# Reshaping a nanobody's interface with esterase YbfF

The starting design is a nanobody (VHH) modelled against a mostly helical patch of the bacterial esterase YbfF. Every structure and outcome here reflects a computational prediction, not a laboratory measurement.

Target sequence: MHYVSTGQGPAVVLIHGLFGNLDNLKNLANALEPHYQVIRVDLPNHGQSQHWQQMDYPQLAQECVNLLSTLAIPEAHFVGHSMGGKVAMALALLHPEKVTSLVVADIAPVSYSPRHQKVFAGLTSLPLDSKTTRKTALEHLLAADIDVGTAQFLLKNLQRTDTGFEWKMNLAGLIENYPQIIGWDMPNNSFNKPCFFIRGGESEYVTAEHTDAIMQQFPKVSAKTINGTGHWLHAQKPEIFNRLVVEFIDKHSV

Starting nanobody: QVQLVQSGGGLVQAGGSLRLSCAASVRISSLVFMGWYRQAPGKQRELVADITGGGSTIYADSGKGRFTISRDNAKNTVYLQMNRLKPEDTAVYYCHAIEFGRNSGLAWGQGTQVTVSS

Co-folded model of the target and the binder:
């Protein structure tokens, strides 16, 4: 698994969401690195990490364990956004001894309905030849009824080549594993260490209906809503998001 | 251009079953998705189920647990098994497919009426 490590001190691992990469969490890493060793990862099938044919949350959790072993880190704080939050939750449930504390950004430990069909249609139909520009790529995704924030996020995966563009992520592999990505088939156990759930006030990813599922598996939970943000809360209000995360990790770091 | 030919559908009593079929003019393993949308009178076309070229299945909430999508690669055919049908499942069901590299190349079948009587 590709990673970037910065700073010194107790370890904090930052995990991006679906179609992301380790640069998505650089702002948070900058806020943490004065006092922590911050490790940002590219999940398998994303960024510069290896491509997998099959992918599920137990496998992704084990890859995080392997990363800690490679770095000689016995345990760390984990911060995950969206899919990365599900990876961090799966790790906390399957390998609790590796997790000092847990921060989950705008995702719940539940199965979600499919919601990425327009995104997949837009990404797979985008022309990748030499006539494509970043401007025409954005226009293409907007025409596929993808909101501007999501379209700009997705285009961070668009990489220039000698003959046009290519996707950095394993798009075909992510499509194939989409049922596992949106699913939640974890053991019915609990993580009994501190955890913090942060939601966007305008996001529908975490709602009141998810409270029971969260508390069943994460009984030591506290929660905050960042008003005026959606699913991309860490990018929309980074100063507030970073302060909440830093304060939580400071409180539980000894 | 991929061509999609649908069969199946018709009238059924509530609680009954139907099986829809859709044959593709290309190997379904070469497609991004192949599956069904439906459109009830006065409503927008909505996803029912999809299957990927690799065989992974995706279901919308409306038919989850009652509908099963499957494929036969040798016949280039995808099936939708619909069980415990309800009157609200009444719609025109459209087979669809998405190919890699097609800018607007969504392919649609001709449509099949499904009517569920109470």
């Amino acid at each position: 698994m590709h990673y970037v490590s910065t700073g010194q001190g107790p370890a904090v691992v930052l995990i991006h969401g679906l179609f992301g990469n380790l640069d998505n969490l650089k702002n948070l890493a900058n806020a943490l690195e004065p006092h922590y060793q911050v490790i940002r990862v590219d999940l398998p099938n994303h960024g510069q990490s290896q491509h997998w044919q099959q992918m599920d949350y137990p496998q992704l959790a084990q890859e995080c364990v392997n990363l800690l072993s490679t770095l000689a880190i016995p345990e760390a704080h984990f911060v995950g956004h969206s899919m990365g939050g599900k990876v961090a939750m799966a790790l906390a449930l399957l390998h609790p001894e590796k997790v000092t504390s847990l921060v989950v950004a705008d995702i719940a430990p539940v199965s979600y309905s499919p919601r990425h069909q327009k995104v997949f249609a837009g990404l797979t139909s985008l022309p990748l030849d030499s006539k494509t520009t970043r401007k025409t790529a954005l226009e293409h995704l907007l025409a596929a009824d993808i909101d501007v924030g999501t379209a700009q996020f997705l285009l961070k995966n668009l990489q220039r080549t000698d003959t046009g563009f290519e996707w950095k992520m394993n798009l075909a592999g992510l499509i194939e594993n989409y049922p596992q990505i949106i699913g939640w088939d974890m053991p019915n156990n609990s993580f009994n260490k501190p955890c913090f759930f942060i939601r966007g006030g305008e996001s529908e990813y975490v709602t009141a209906e998810h409270t029971d599922a969260i508390m069943q598996q994460f009984p030591k939970v506290s929660a905050k809503t960042i008003n005026g943000t959606g699913h991309w809360l860490h990018a929309q209000k980074p100063e507030i998001f970073n302060r909440l995360v830093v304060e939580f990790i400071d409180k539980h770091s000894v | 251009q991929v061509q999609l030919v649908q069969s199946g559908g018709g009238l059924v009593q509530a609680g009954g079953s139907l099986r829809l079929s859709c044959a593709a003019s290309v190997r379904i393993s070469s497609l991004v998705f192949m599956g069904w949308y439906r459109q009830a009178p006065g409503k927008q076309r909505e996803l029912v189920a999809d299957i990927t070229g690799g065989g992974s299945t995706i279901y919308a909430d409306s038919g989850k647990g009652r509908f099963t999508i499957s494929r036969d690669n040798a016949k280039n055919t995808v099936y939708l098994q619909m069980n415990r049908l309800k009157p609200e499942d009444t719609a025109v069901y459209y087979c669809h497919a998405i190919e890699f590299g097609r800018n607007s190349g969504l392919a649609w079948g001709q449509g099949t009426q499904v009517t569920v009587s109470s």

Numbering is sequential along each chain rather than by an antibody scheme, and residues belong to the nanobody unless marked as the target's.

In CDR1, Val32 rests against target Thr124 and Ile175, and Phe33 against target Phe120 and Ile175. In CDR2, Thr52, Gly54 and Ser56 hydrogen-bond to target Glu176, while Ile58 lies against target Pro114, Tyr178 and Pro179. Framework Asp61 hydrogen-bonds to target Ser113. In CDR3, Ile98 meets target Ala121, and Phe100 and Gly101 meet target Thr124.

Each variant is built on and compared with the best design so far, called the incumbent.

## 1. G101D

Following G101D in CDR3, the target is predicted to be bound far worse than by the starting design. Gly101 forms a backbone-to-backbone hydrogen bond with target Thr124, whereas the aspartate variant cannot be placed reliably. The loop may need glycine's small size or flexibility here. Gly101 stays.

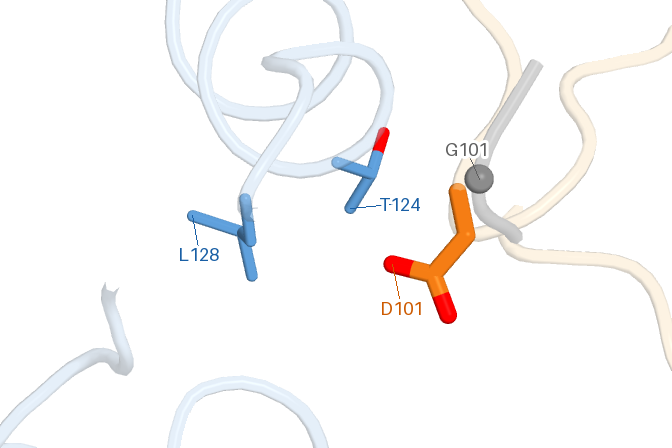
G101D near target Thr124 and Leu128, with the old side chain in gray, the new one in orange and target residues in blue. Dashes in these pictures mark polar contacts in a single prediction; the text follows the consensus of the predictions, so the two can differ.

## 2. F100W

Given F100W in CDR3, the model expects greatly improved binding. Phe100 leans only on target Thr124, while tryptophan keeps that contact and also reaches target Leu171, Ala172 and Ile175. Its larger ring system probably buries hydrophobic surface that phenylalanine leaves uncovered. This variant becomes the incumbent.

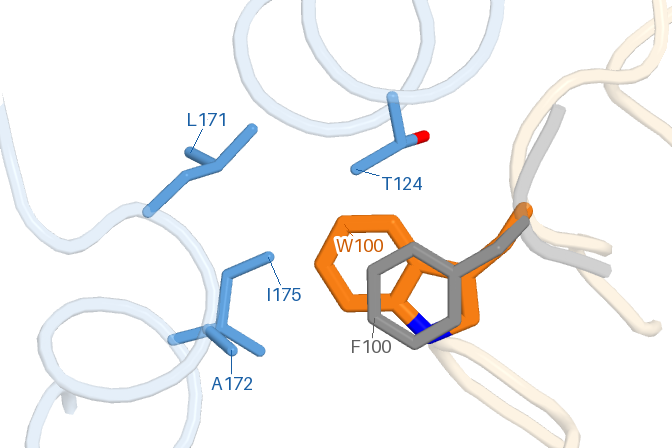
F100W with target Thr124, Leu171, Ala172 and Ile175.

## 3. E99Y

The E99Y variant, altered in CDR3, is likely to bind less avidly than the incumbent, according to the prediction. Glu99 has no steady target contact, and tyrosine merely grazes target Thr124. Meanwhile, Thr52 loses its packing against target Ile175, as does Ser56 against target Glu176. The ring may shift the nanobody while offering little in return. Glu99 is kept.

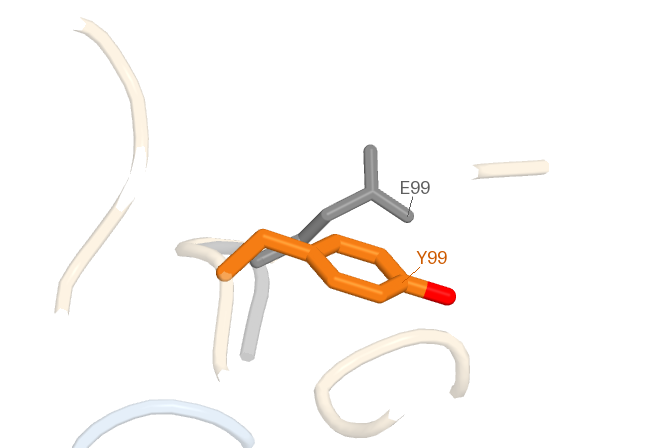
E99Y, with no target residue near enough to draw.

## 4. G54S and Y59F

This variant pairs G54S with Y59F in CDR2, and its computed binding is far weaker than the incumbent's. Gly54 hydrogen-bonds through its backbone to target Glu176, and Ser54 also bonds to that residue. Either ring at position 59 only brushes target Pro114. Thr52 loses its contact with target Ile175, but these modest changes hardly explain so large a drop, and neither substitution can be singled out. Both are discarded.

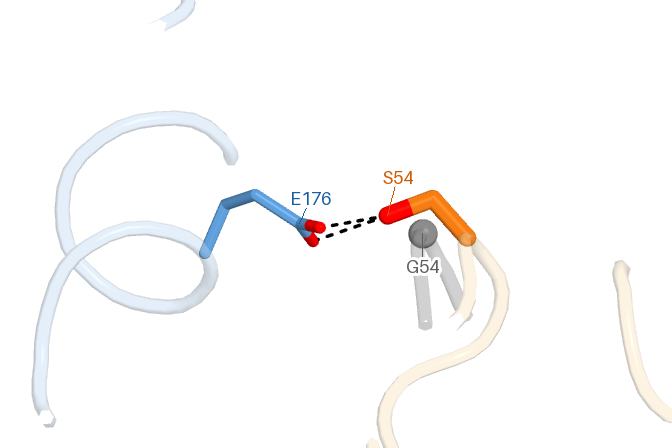
G54S with target Glu176.

## 5. S56N

S56N in CDR2 versus the incumbent: about equivalent in predicted binding. Like serine, asparagine hydrogen-bonds to both the backbone and side chain of target Glu176, though it gives up serine's packing against that residue. A short polar side chain that preserves these bonds seems sufficient. The incumbent keeps Ser56.

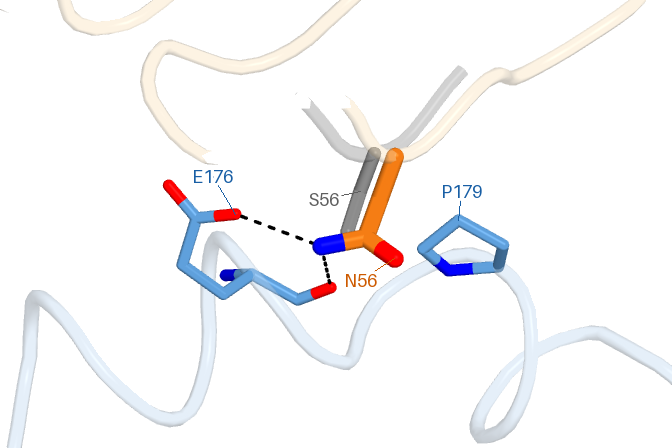
S56N with target Glu176 and Pro179.

## 6. G53I

Following G53I in CDR2, the target is expected to be bound worse than by the incumbent. Isoleucine, like glycine, makes only glancing contact with target Glu176, and neighbouring Thr52 stops packing against that residue. A branched side chain may distort a turn suited to glycine. The substitution is dropped.

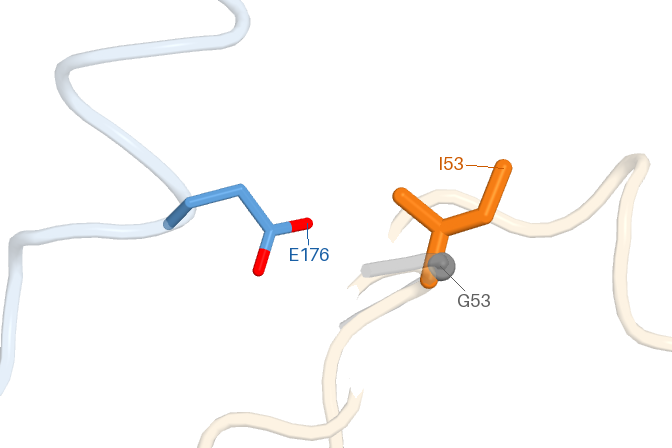
G53I with target Glu176.

## 7. G53Y

Given G53Y at the same position, the model expects diminished binding. Tyrosine reaches farther than glycine, lying against target Ala172 and hydrogen-bonding to its backbone. Ser56 gains contact with target Pro179, but framework Leu47 parts from target Gln117. Added contacts need not mean a better interface, and bulk here may cost more than it earns. Gly53 stays.

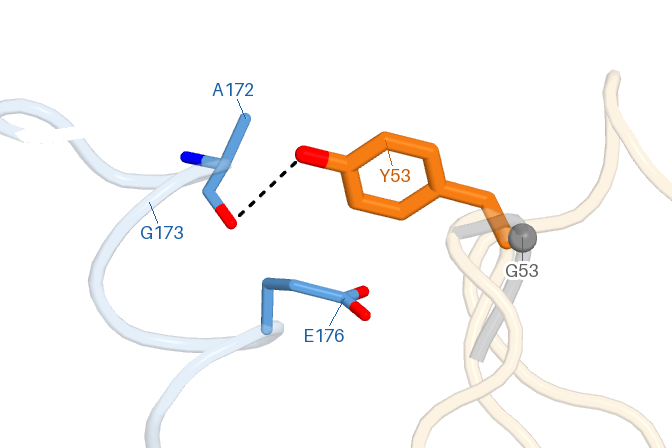
G53Y with target Ala172, Gly173 and Glu176.

## 8. I98K

The I98K variant, altered in CDR3, is predicted to bind far less avidly than the incumbent. In the incumbent, Ile98 only skims target Ala121 and Thr124, yet with lysine no dependable binding arrangement emerges. Burying a charge beside this largely nonpolar surface is plausibly costly. Ile98 is retained.

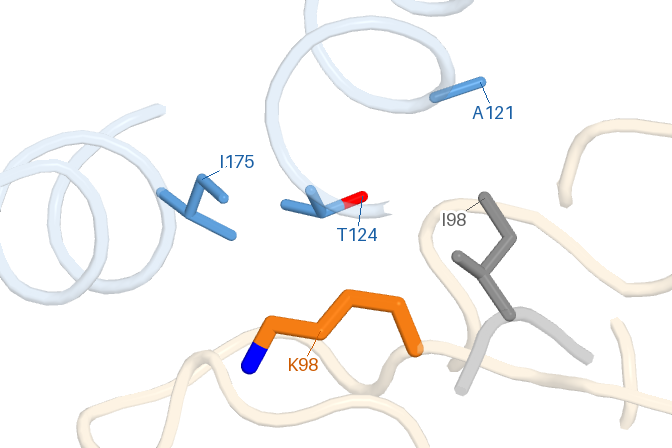
I98K with target Ala121, Thr124 and Ile175.

## 9. S56K

Here the substitution is S56K in CDR2, and modelled binding is weaker than the incumbent's. Lysine still lies against target Glu176, but trades serine's hydrogen bonds to it for bonds to target Gln54, Asn177 and Gln180. Thr52 also loses contact with target Ile175. Taken with S56N, this suggests that close hydrogen bonding to target Glu176 matters more than an opposite charge nearby. The incumbent stands.

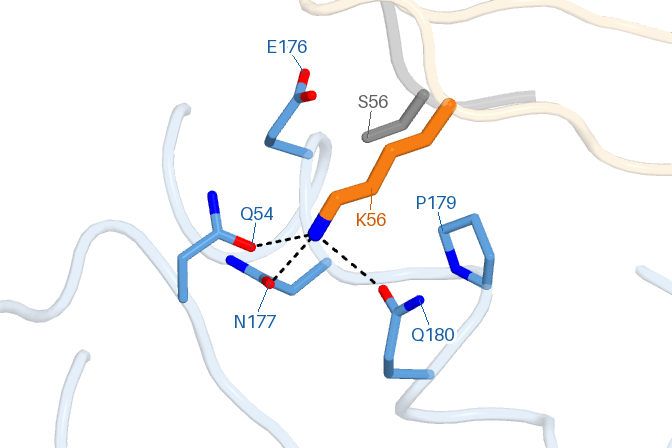
S56K with target Gln54, Glu176, Asn177, Pro179 and Gln180.

## 10. F33V

F33V in CDR1 versus the incumbent: roughly equivalent in computed binding. Phe33 sits against target Phe120 and Ile175, whereas valine meets target Ala121 and the nanobody adopts a different pose. The tie therefore does not show that valine does the same job. Phe33 stays.

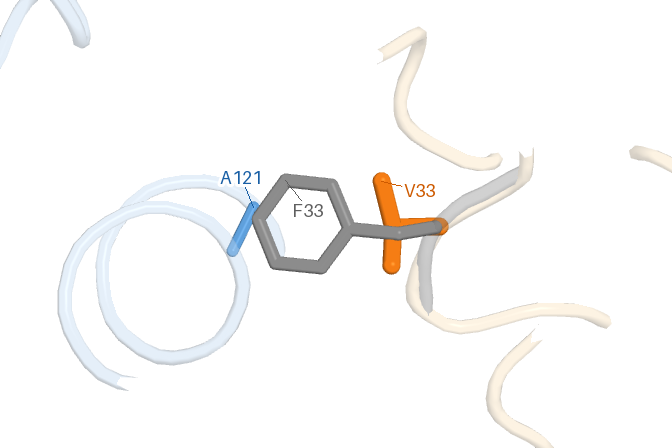
F33V with target Ala121, the old binder laid onto the new pose.

## 11. V32I and G53D

Following V32I in CDR1 and G53D in CDR2, the target is predicted to be bound far worse than by the incumbent. Val32 contacts target Thr124 and Ile175, and Gly53 sits at the edge of target Glu176, but the variant has no trustworthy placement. Aspartate could repel that glutamate, or isoleucine could crowd its neighbours; their effects cannot be separated. Neither is kept.

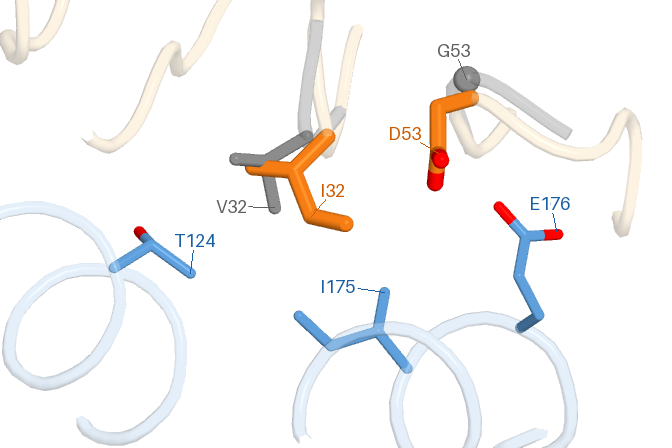
V32I and G53D with target Thr124, Ile175 and Glu176, the variant laid onto the earlier design's pose.

## 12. V32P and S56N

Given V32P in CDR1 and S56N in CDR2, the model expects improved binding. Proline keeps valine's contacts with target Thr124 and Ile175, and asparagine keeps serine's hydrogen bonds to target Glu176, though not its packing. The Gly53 backbone gains a hydrogen bond to the same glutamate.

Because S56N alone makes little difference, proline is the likelier contributor, perhaps by stiffening CDR1, although the pair may act together. Both substitutions enter the incumbent.

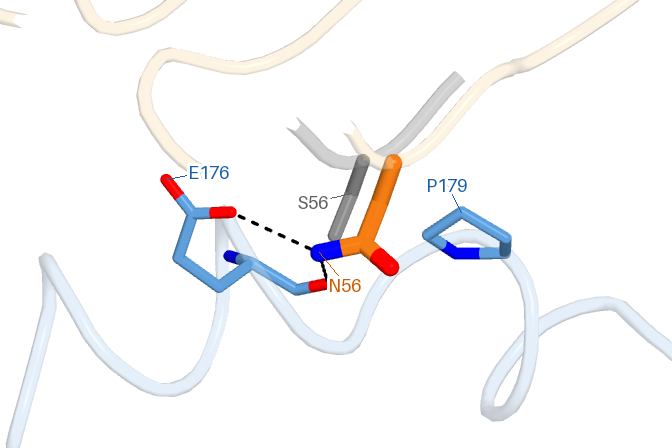
S56N with target Glu176 and Pro179.

## 13. S104G

The S104G variant, altered in CDR3, is predicted to bind more avidly than the incumbent. Serine and glycine alike scarcely reach target Ser125, but the Glu99 backbone gains a hydrogen bond to target Thr124. Glycine's conformational freedom may help the rest of the loop settle against the helix. S104G is carried forward.

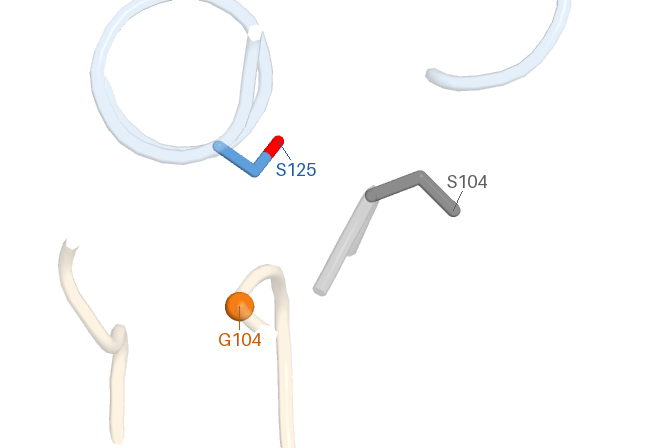
S104G with target Ser125, the old binder laid onto the new pose.

## 14. P32R and G101L

This variant combines P32R in CDR1 with G101L in CDR3, and its modelled binding is far weaker than the incumbent's. Pro32 nestles against target Thr124 and Ile175, and Gly101 bonds to the backbone of that threonine. With both replaced, the model cannot settle on a pose. Large side chains may overcrowd this region, though neither can be blamed alone. Both are rejected.

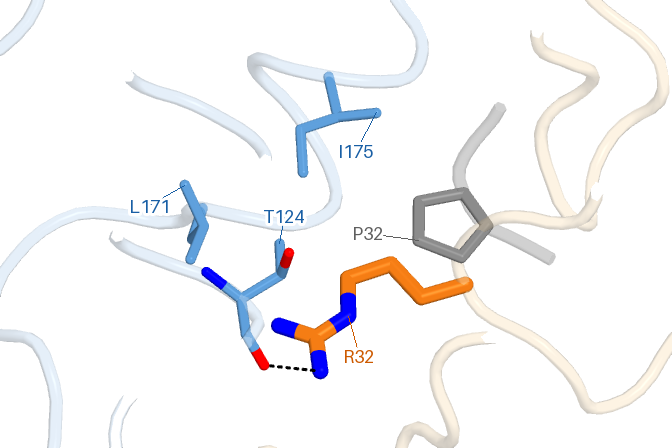
P32R with target Thr124, Leu171 and Ile175.

## 15. F33L

F33L in CDR1 versus the incumbent: about equal in expected binding. Leucine preserves the contacts with target Phe120 and Ile175, suggesting that an aromatic ring is not essential. Ile98 gains packing against target Thr124, while Glu99 loses its backbone bond to that residue, and Thr52 and Trp100 lose contact with target Ile175. The incumbent keeps Phe33.

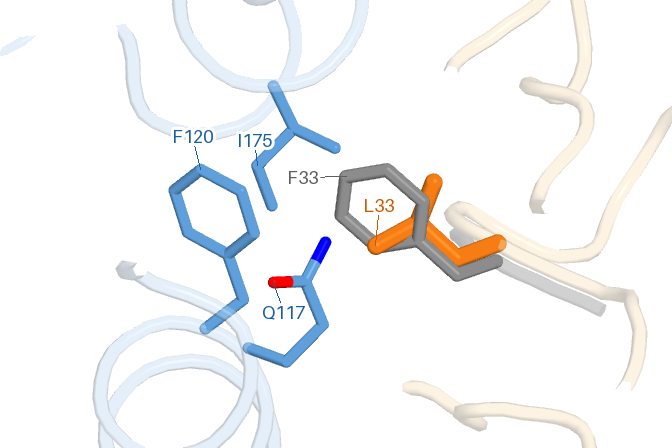
F33L with target Gln117, Phe120 and Ile175.

## 16. G101A

Following G101A in CDR3, the target is predicted to be bound worse than by the incumbent. Alanine keeps the backbone bond to target Thr124 and adds contact with target Ser125, but Glu99 loses its own backbone bond to target Thr124. Even a methyl group may displace the loop, consistent with the aspartate and leucine variants at this position. Gly101 stays.

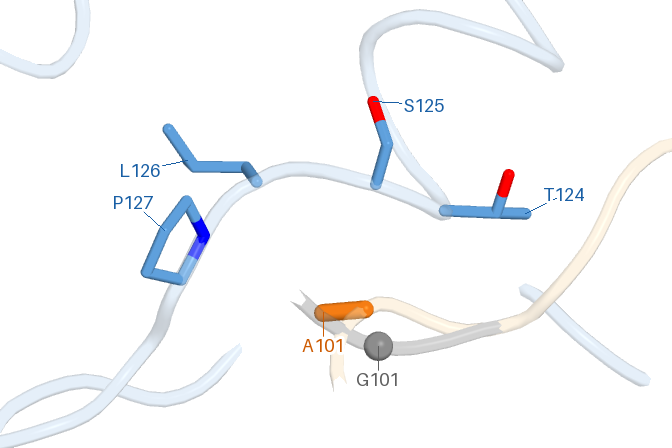
G101A with target Thr124, Ser125, Leu126 and Pro127.

## The resulting design

The best design overall is variant 13, which carries V32P, S56N, F100W and S104G. Its interface is modelled with confidence, and it is predicted to bind far better than the starting design.

Final nanobody: QVQLVQSGGGLVQAGGSLRLSCAASVRISSLPFMGWYRQAPGKQRELVADITGGGNTIYADSGKGRFTISRDNAKNTVYLQMNRLKPEDTAVYYCHAIEWGRNGGLAWGQGTQVTVSS

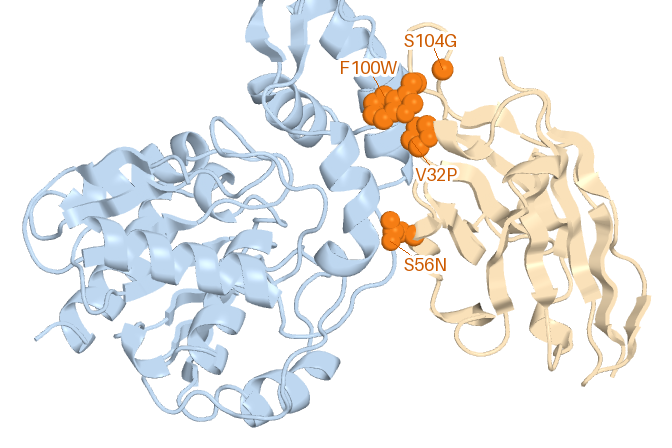
The whole final complex, with the target in pale blue, the binder in pale orange and side chains that differ from the start as orange spheres.

## What this target wants from a binder

The predictions favor hydrophobic cover over target Phe120, Thr124, Leu171, Ala172 and Ile175. Tryptophan at nanobody position 100 gives the clearest gain. Compact proline suits position 32, at least alongside Asn56, and position 33 accepts phenylalanine or leucine against the same target residues.

They also favor close hydrogen bonding to target Glu176, supplied by Thr52, the Gly54 backbone and a short polar residue, serine or asparagine, at position 56. In CDR3, the Glu99 and Gly101 backbones bond to target Thr124, with glycine preferred at positions 101 and 104.

Around this core, the final model places Leu47 against target Pro114 and Gln117, and Ile58 against target Pro114, Tyr178 and Pro179. Asp50 and Asp61 hydrogen-bond to target Gln117 and Ser113, respectively, while Arg102 rests on target Pro127 and forms a salt bridge with target Asp129. No variant tests these positions.

The predictions disfavor replacing Gly53 or Gly101, placing lysine at position 56 or 98, and placing tyrosine at position 99. Overall, they favor filling the hydrophobic patch while leaving the loops room to keep their hydrogen bonds.